# A nanobody against a Lolium thioredoxin H5-like protein

The starting design is a nanobody that rests its three binding loops, CDR1 to CDR3, against a thioredoxin H5-like protein from Lolium. None of these binders has been made or assayed, so every structure and binding effect is a prediction.

Target: MGCCGSNPIDDEEHLDYSSGNVTIIPDLKSWEKKLEDASEAGKTLVVKFSAVWCGPCRIAAPVYADLSLKHSDLVFVSVDVDELPELVTQFDIRATPTFIFLRDKKEIDKLVGGNQTDLEQKFDPYCRPGEEVMCKQSSEDRIT

Starting design: EVQLVESGGGLVQAGGSLRLSCVASGITISTYLMAWYRQPPGNERDWVATIYKGYIDYADSVKGRFTVSRDNAKNTLYLQMNSLEPEDTATYYCWDYSEDIWGQGTLVTVSS

A model of the two together, with the target as the first chain:
Amino acid sequence: MGCCGSNPIDDEEHLDYSSGNVTIIPDLKSWEKKLEDASEAGKTLVVKFSAVWCGPCRIAAPVYADLSLKHSDLVFVSVDVDELPELVTQFDIRATPTFIFLRDKKEIDKLVGGNQTDLEQKFDPYCRPGEEVMCKQSSEDRIT
Amino acid sequence: EVQLVESGGGLVQAGGSLRLSCVASGITISTYLMAWYRQPPGNERDWVATIYKGYIDYADSVKGRFTVSRDNAKNTLYLQMNSLEPEDTATYYCWDYSEDIWGQGTLVTVSS
């Protein structure tokens, strides 16, 4: 029995997105294609920067997957910081998980870490990037 | 405000079983990701198990021996611990991802 070659063993075992519509980005070519596709469709691209050794990334994964099912108007991807250090540099990723929101290939929002409420609020229609006025108005209505 | 109260810890012989409970108030546990962690004496907290809707995950060290579950009517999270080993000795904490809230913990001691 020969152990041969570079098997990418166990990448999926630590970050389980199988319950959702999250695309794992393995290389820069796939990144550039996904970025172009989202831009052409007029959709926001959501990127979760993660690592297999990152406990909080493993915790956030099922919530992220669920969000991808709830928000089919957005494109959800995951990037492993050890596999794509070029993107880590480009987006100045200093911690994992970090969530980057891109519109027309440009960063429009960033969430570093956070609890489930912090993450889900980024996807509330009244609190999405560019909708802060509606978010404030909705919250005030709920109080009164 | 969110409060988590663990119970069910105690002294048990190796090979024995215990069921821990975490009663939650201020949140609906069926909506949010909940987890069990444990802190062995003199060590950091280690992740044990996660439950979020239909998703369940376990640390390799407890897989097959521990079962996480919940009773939504009682807003209670459970950890069934079977085939306990001395290495399972720790304070067990219930954790809520929604607000990053911890319970006060319940001590489990497994004697050899």

Residues are numbered sequentially along each chain, without an antibody numbering scheme. CDR2 and framework residue Trp47 lie along the target's helical stretch from Arg58 to Asp66. CDR1 and CDR3 reach from that surface to a second helix, at target Gln116 and Thr117. Each design makes one edit to the template, meaning the best design so far.

## CDR3 and CDR1 beside target Gln116

What does alanine in place of Ser98, in CDR3, do?

Prediction: The edit is expected to help. Both residues hydrogen-bond to target Thr117 through their backbone, so the contacts do not explain the gain. The serine hydroxyl appears dispensable, and Ala98 enters the template.

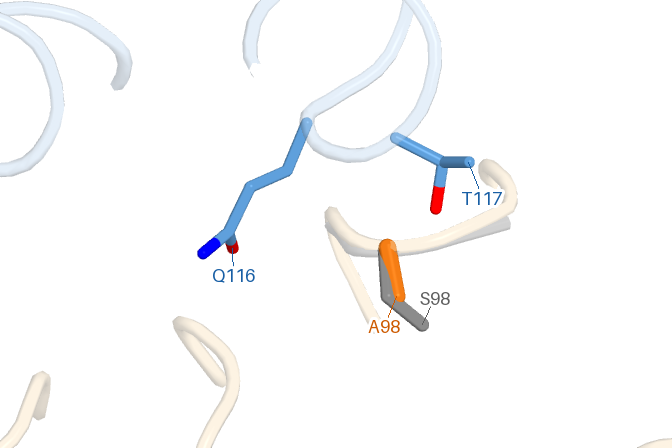
Alanine in place of Ser98 near target Gln116 and Thr117, with the old side chain gray, the new one orange and target residues blue. These views use one predicted model apiece and draw its polar contacts as dashes; some don't hold up in repeat predictions, and the text doesn't count them.

What about aspartate in place of Tyr32, in CDR1?

Prediction: This is expected to help. The tyrosine packs on target Gln116, whereas aspartate forms a salt bridge with target Arg142. The binder also gains backbone hydrogen bonds from Thr31 to target Gln116 and from Ala98 to target Asn115, and Ala98 now packs on Gln116. A short, acidic side chain probably complements the arginine while letting both loops settle. Asp32 joins Ala98 in the template.

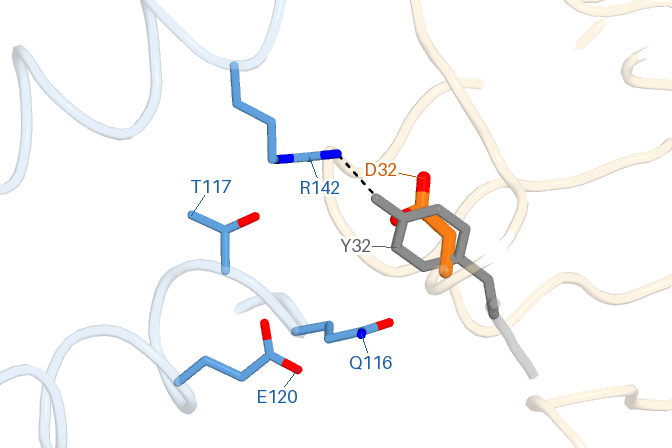
Aspartate in place of Tyr32, with target Gln116, Thr117, Glu120 and Arg142.

How does the binder fare with valine in place of Ala98?

Prediction: Valine is expected to hurt badly. Alanine lies against target Gln116, its backbone bonded to Asn115 and Thr117, but with valine no reliable binding arrangement emerges. A branched side chain may hold the backbone too far from those partners.

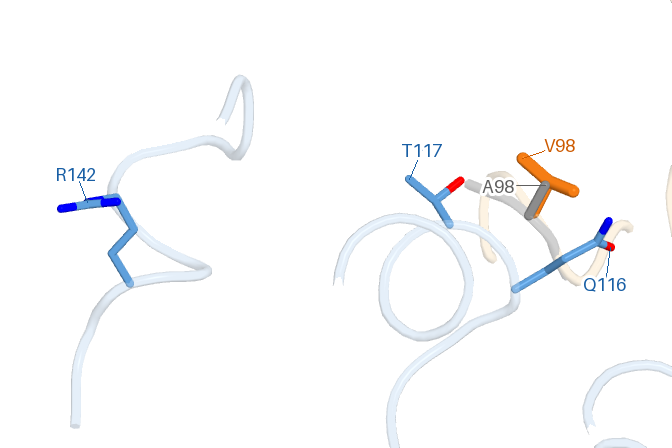
Valine in place of Ala98, with target Gln116, Thr117 and Arg142.

What follows from asparagine in place of Ala98?

Prediction: It is expected to hurt greatly. Asparagine hydrogen-bonds to target Asn115 and Thr117 and packs on Gln116, Thr117 and Arg142. However, alanine's backbone-to-backbone bond with Thr117 goes, as does the one between binder Tyr97 and target Gln116. Binder Glu99 also loses its hydrogen bond to target Thr117, and binder Leu33 leaves target Val63. The new contacts seem to come at the cost of a well-seated loop.

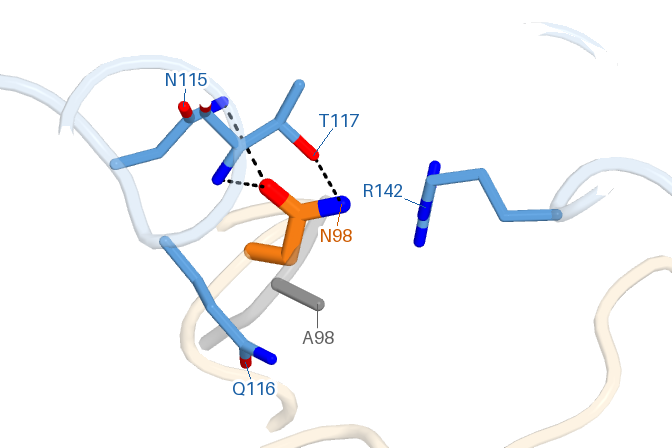
Asparagine in place of Ala98, with target Asn115, Gln116, Thr117 and Arg142.

## CDR2 along the helical surface

What is the effect of glycine in place of Tyr52?

Prediction: Expect it to hurt severely. The tyrosine packs on target Pro62, Val63 and Asp66 and hydrogen-bonds to Asp66. Glycine has no side chain to do either job, which may be why the complex cannot be modelled with confidence.

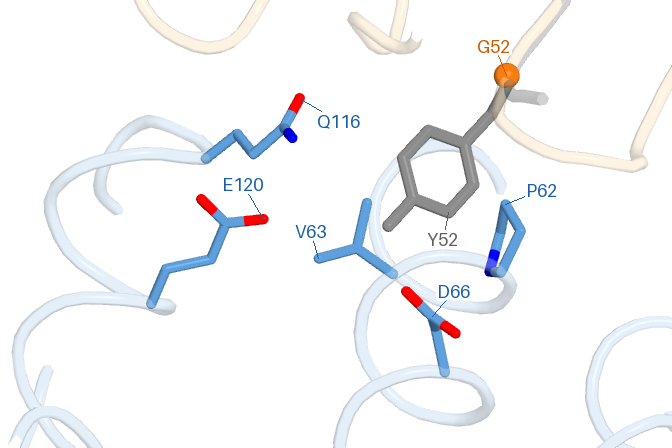
Glycine in place of Tyr52, laid onto the template's pose, with target Pro62, Val63, Asp66, Gln116 and Glu120.

How does valine in place of Thr50 compare?

Prediction: The edit is expected to hurt. Threonine only grazes target Ile59, while the similarly shaped valine packs on it. That nonpolar contact looks suitable, so the contacts leave the loss unexplained. The template keeps Thr50.

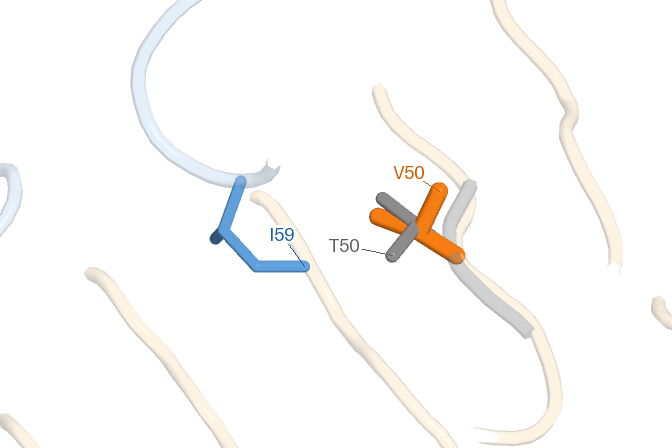
Valine in place of Thr50, with target Ile59.

## The center and rim of the interface

What happens with aspartate in place of Tyr97, in CDR3?

Prediction: Aspartate is expected to hurt a great deal. Tyrosine spans target Ile59, Ala60, Val63, Asn115 and Gln116, whereas aspartate reaches only the last two. Binder Trp95 loses target Ile59, and binder Ala98 and Glu99 each lose a bond to target Thr117. Backbone bonds appear from binder Ile27 to target Thr144 and from binder Tyr58 to target Arg58, but binder Lys63 nears that arginine's like charge. A small, charged group probably cannot replace a ring on this largely nonpolar patch.

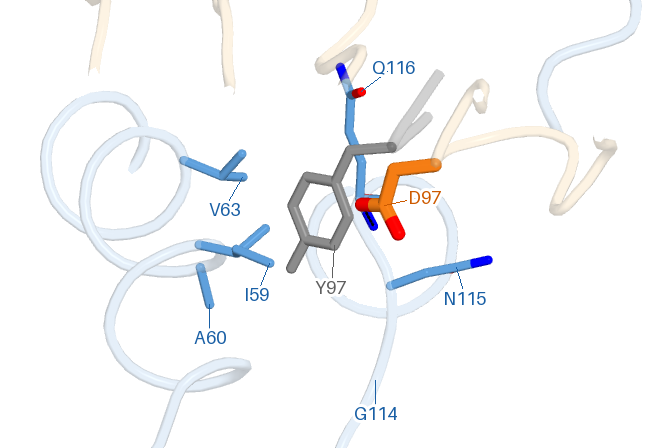
Aspartate in place of Tyr97, with target Ile59, Ala60, Val63, Gly114, Asn115 and Gln116.

Where does leucine in place of Asp32 lead?

Prediction: It is expected to hurt considerably. Leucine gives up the salt bridge with target Arg142 and merely brushes Gln116. The binder shifts, gaining a backbone bond from its Tyr58 to target Arg58. Meanwhile, its Thr31 loses target Gln116, and its Glu99 loses both target Thr117 and Arg142. The charge at position 32 seems to help hold this edge in place.

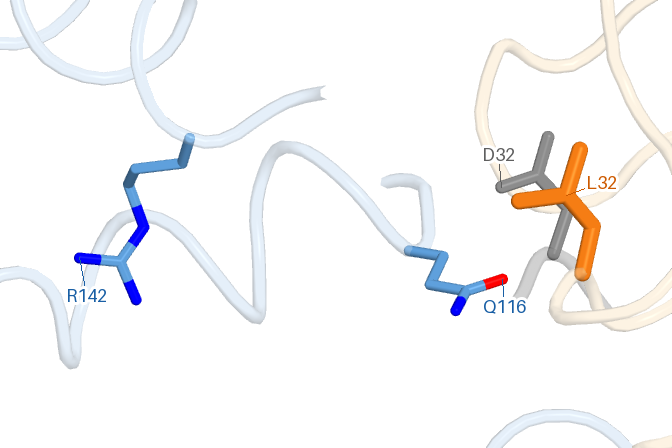
Leucine in place of Asp32, with target Gln116 and Arg142.

What comes of threonine in place of Tyr52?

Prediction: This is expected to hurt sharply, and the binder finds no convincing position. Threonine has a hydroxyl, but it is probably too short to reach target Asp66 or cover Pro62 and Val63 as tyrosine does.

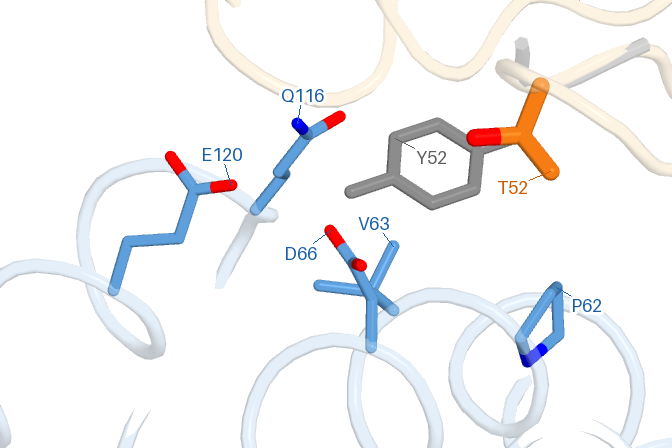
Threonine in place of Tyr52, laid onto the template's pose, with target Pro62, Val63, Asp66, Gln116 and Glu120.

How does glutamate in place of Tyr97 perform?

Prediction: Glutamate is expected to hurt heavily, leaving the placement of the binder uncertain. Although longer than aspartate, it still offers a charge where tyrosine covers target Ile59, Ala60 and Val63. Burying a carboxylate there is likely to be costly.

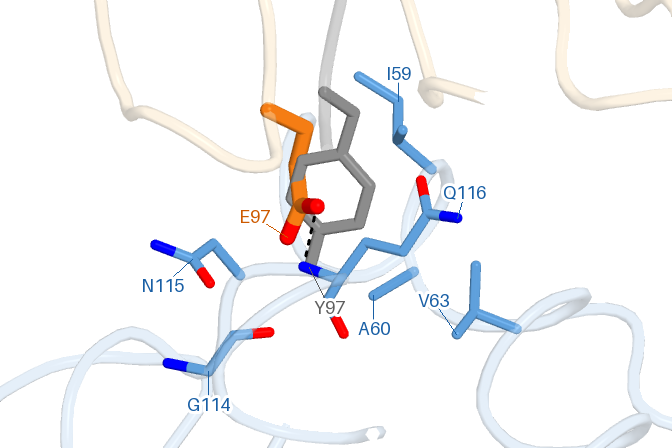
Glutamate in place of Tyr97, with target Ile59, Ala60, Val63, Gly114, Asn115 and Gln116.

What does tryptophan in place of Tyr52 bring?

Prediction: It is expected to hurt, though less than glycine or threonine. Tryptophan keeps the packing on target Pro62, Val63 and Asp66 but lacks the hydrogen bond to Asp66. Binder Thr28 gains contact with target Arg142, while binder Leu33 loses target Val63. Together, the variants suggest that a ring does much of the work and that tyrosine's size and hydroxyl complete the fit.

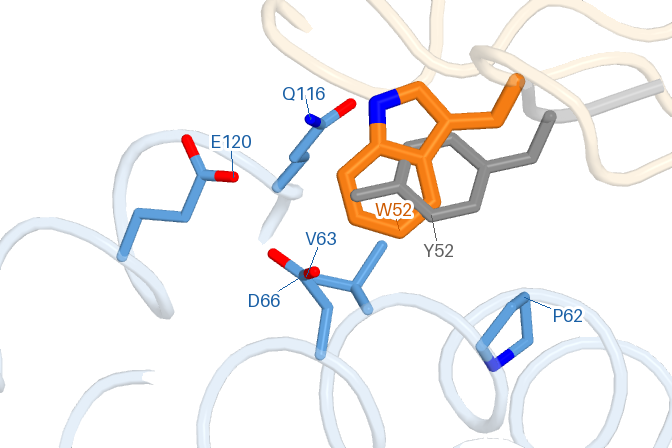
Tryptophan in place of Tyr52, with target Pro62, Val63, Asp66, Gln116 and Glu120.

And tryptophan in place of Leu33, in CDR1?

Prediction: The edit is expected to hurt badly. Leucine packs on target Ile59 and Val63 while its backbone bonds to Gln116. With tryptophan, no dependable complex is found, perhaps because the double ring overfills a space that leucine fits.

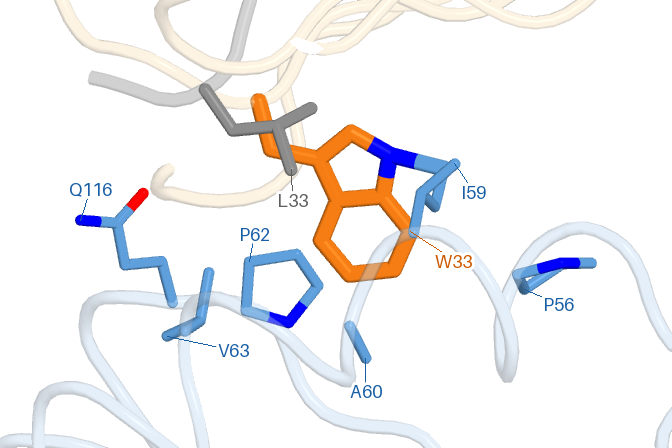
Tryptophan in place of Leu33, with target Pro56, Ile59, Ala60, Pro62, Val63 and Gln116.

What changes with threonine in place of Gly26, in CDR1?

Prediction: Threonine is expected to hurt greatly. Glycine lightly touches target Ile143 and Thr144, and threonine makes no lasting contact. Binder Asp32 also loses its salt bridge with target Arg142. Glycine can adopt backbone angles that threonine resists, so the edit may reshape CDR1.

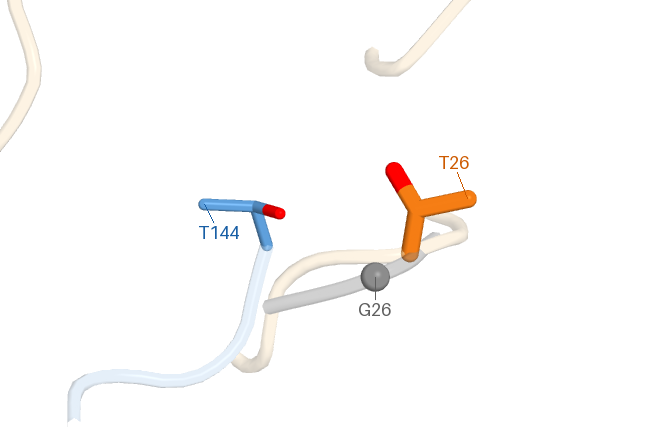
Threonine in place of Gly26, with target Thr144.

## CDR3 and CDR2 across the two helices

What is the result of leucine in place of Ala98?

Prediction: Expect it to hurt severely. Alanine's close approach to target Asn115, Gln116 and Thr117 gives way to an unresolved binding mode. Taken with valine and asparagine, this suggests that larger side chains crowd the site, whatever their polarity.

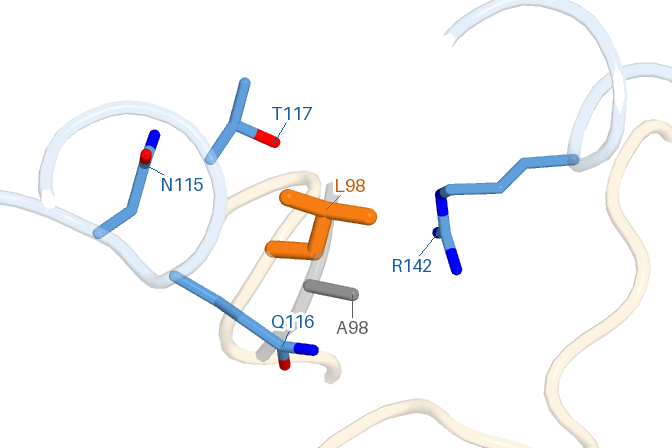
Leucine in place of Ala98, with target Asn115, Gln116, Thr117 and Arg142.

How does tyrosine in place of Asp57, in CDR2, turn out?

Prediction: It is expected to hurt a great deal. Aspartate forms a salt bridge with target Arg58, and with tyrosine there is no trustworthy model of the complex. The lost charge, the added bulk or both could be responsible.

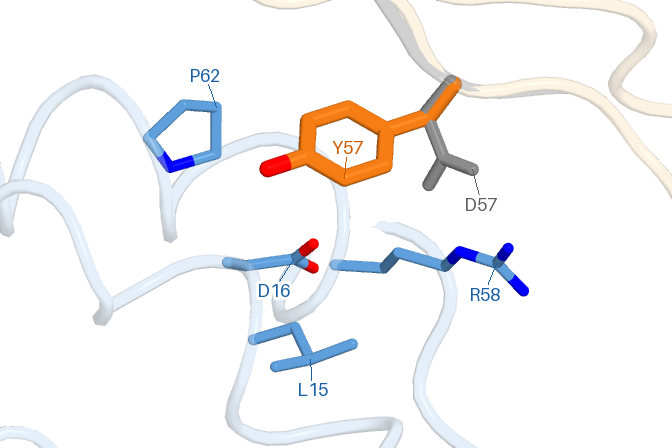
Tyrosine in place of Asp57, laid onto the template's pose, with target Leu15, Asp16, Arg58 and Pro62.

What about valine in place of Tyr97?

Prediction: Valine is expected to hurt heavily, and no clear docking position emerges. It is nonpolar, but probably too small to bridge from target Ile59 and Val63 to Asn115 and Gln116. Since both acidic edits also fare poorly, the site seems to need the ring's broad surface.

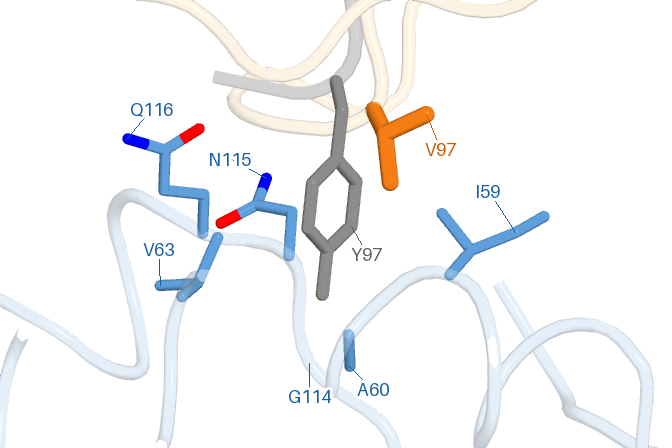
Valine in place of Tyr97, with target Ile59, Ala60, Val63, Gly114, Asn115 and Gln116.

## What the target wants from a binder

The best design carries alanine in place of Ser98 and aspartate in place of Tyr32. It is predicted to bind far better than the starting design, and its interface is modelled with confidence.

Final design: EVQLVESGGGLVQAGGSLRLSCVASGITISTDLMAWYRQPPGNERDWVATIYKGYIDYADSVKGRFTVSRDNAKNTLYLQMNSLEPEDTATYYCWDYAEDIWGQGTLVTVSS

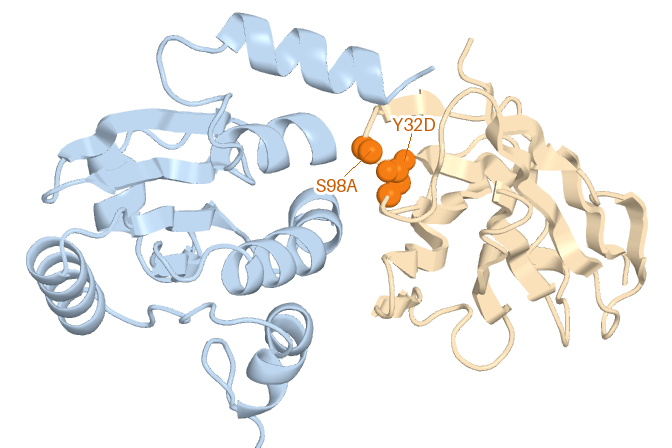
The final complex, with the target pale blue, the binder pale orange and the side chains that differ from the start as orange spheres.

The predictions favor a fitted, largely nonpolar center around target Ile59, Pro62 and Val63. Binder Tyr97 spans the two helices, Tyr52 adds a ring and a hydrogen bond to target Asp66, and Leu33 supplies moderate bulk. Position 98 does best as alanine, whose small size appears to let the CDR3 backbone bond to target Asn115 and Thr117.

At the edges, the predictions favor acidic side chains facing the target's arginines: binder Asp57 with Arg58, and binder Asp32 with Arg142, which the unedited Glu99 also pairs with. They favor keeping the binder's Gly26 and Thr50 as well.

They disfavor replacing either of those two tyrosines, enlarging position 33 or 98, and trading the charge at 32 or 57 for a bulky neutral group. As Asn98 and Val50 illustrate, added contacts alone do not ensure better predicted binding.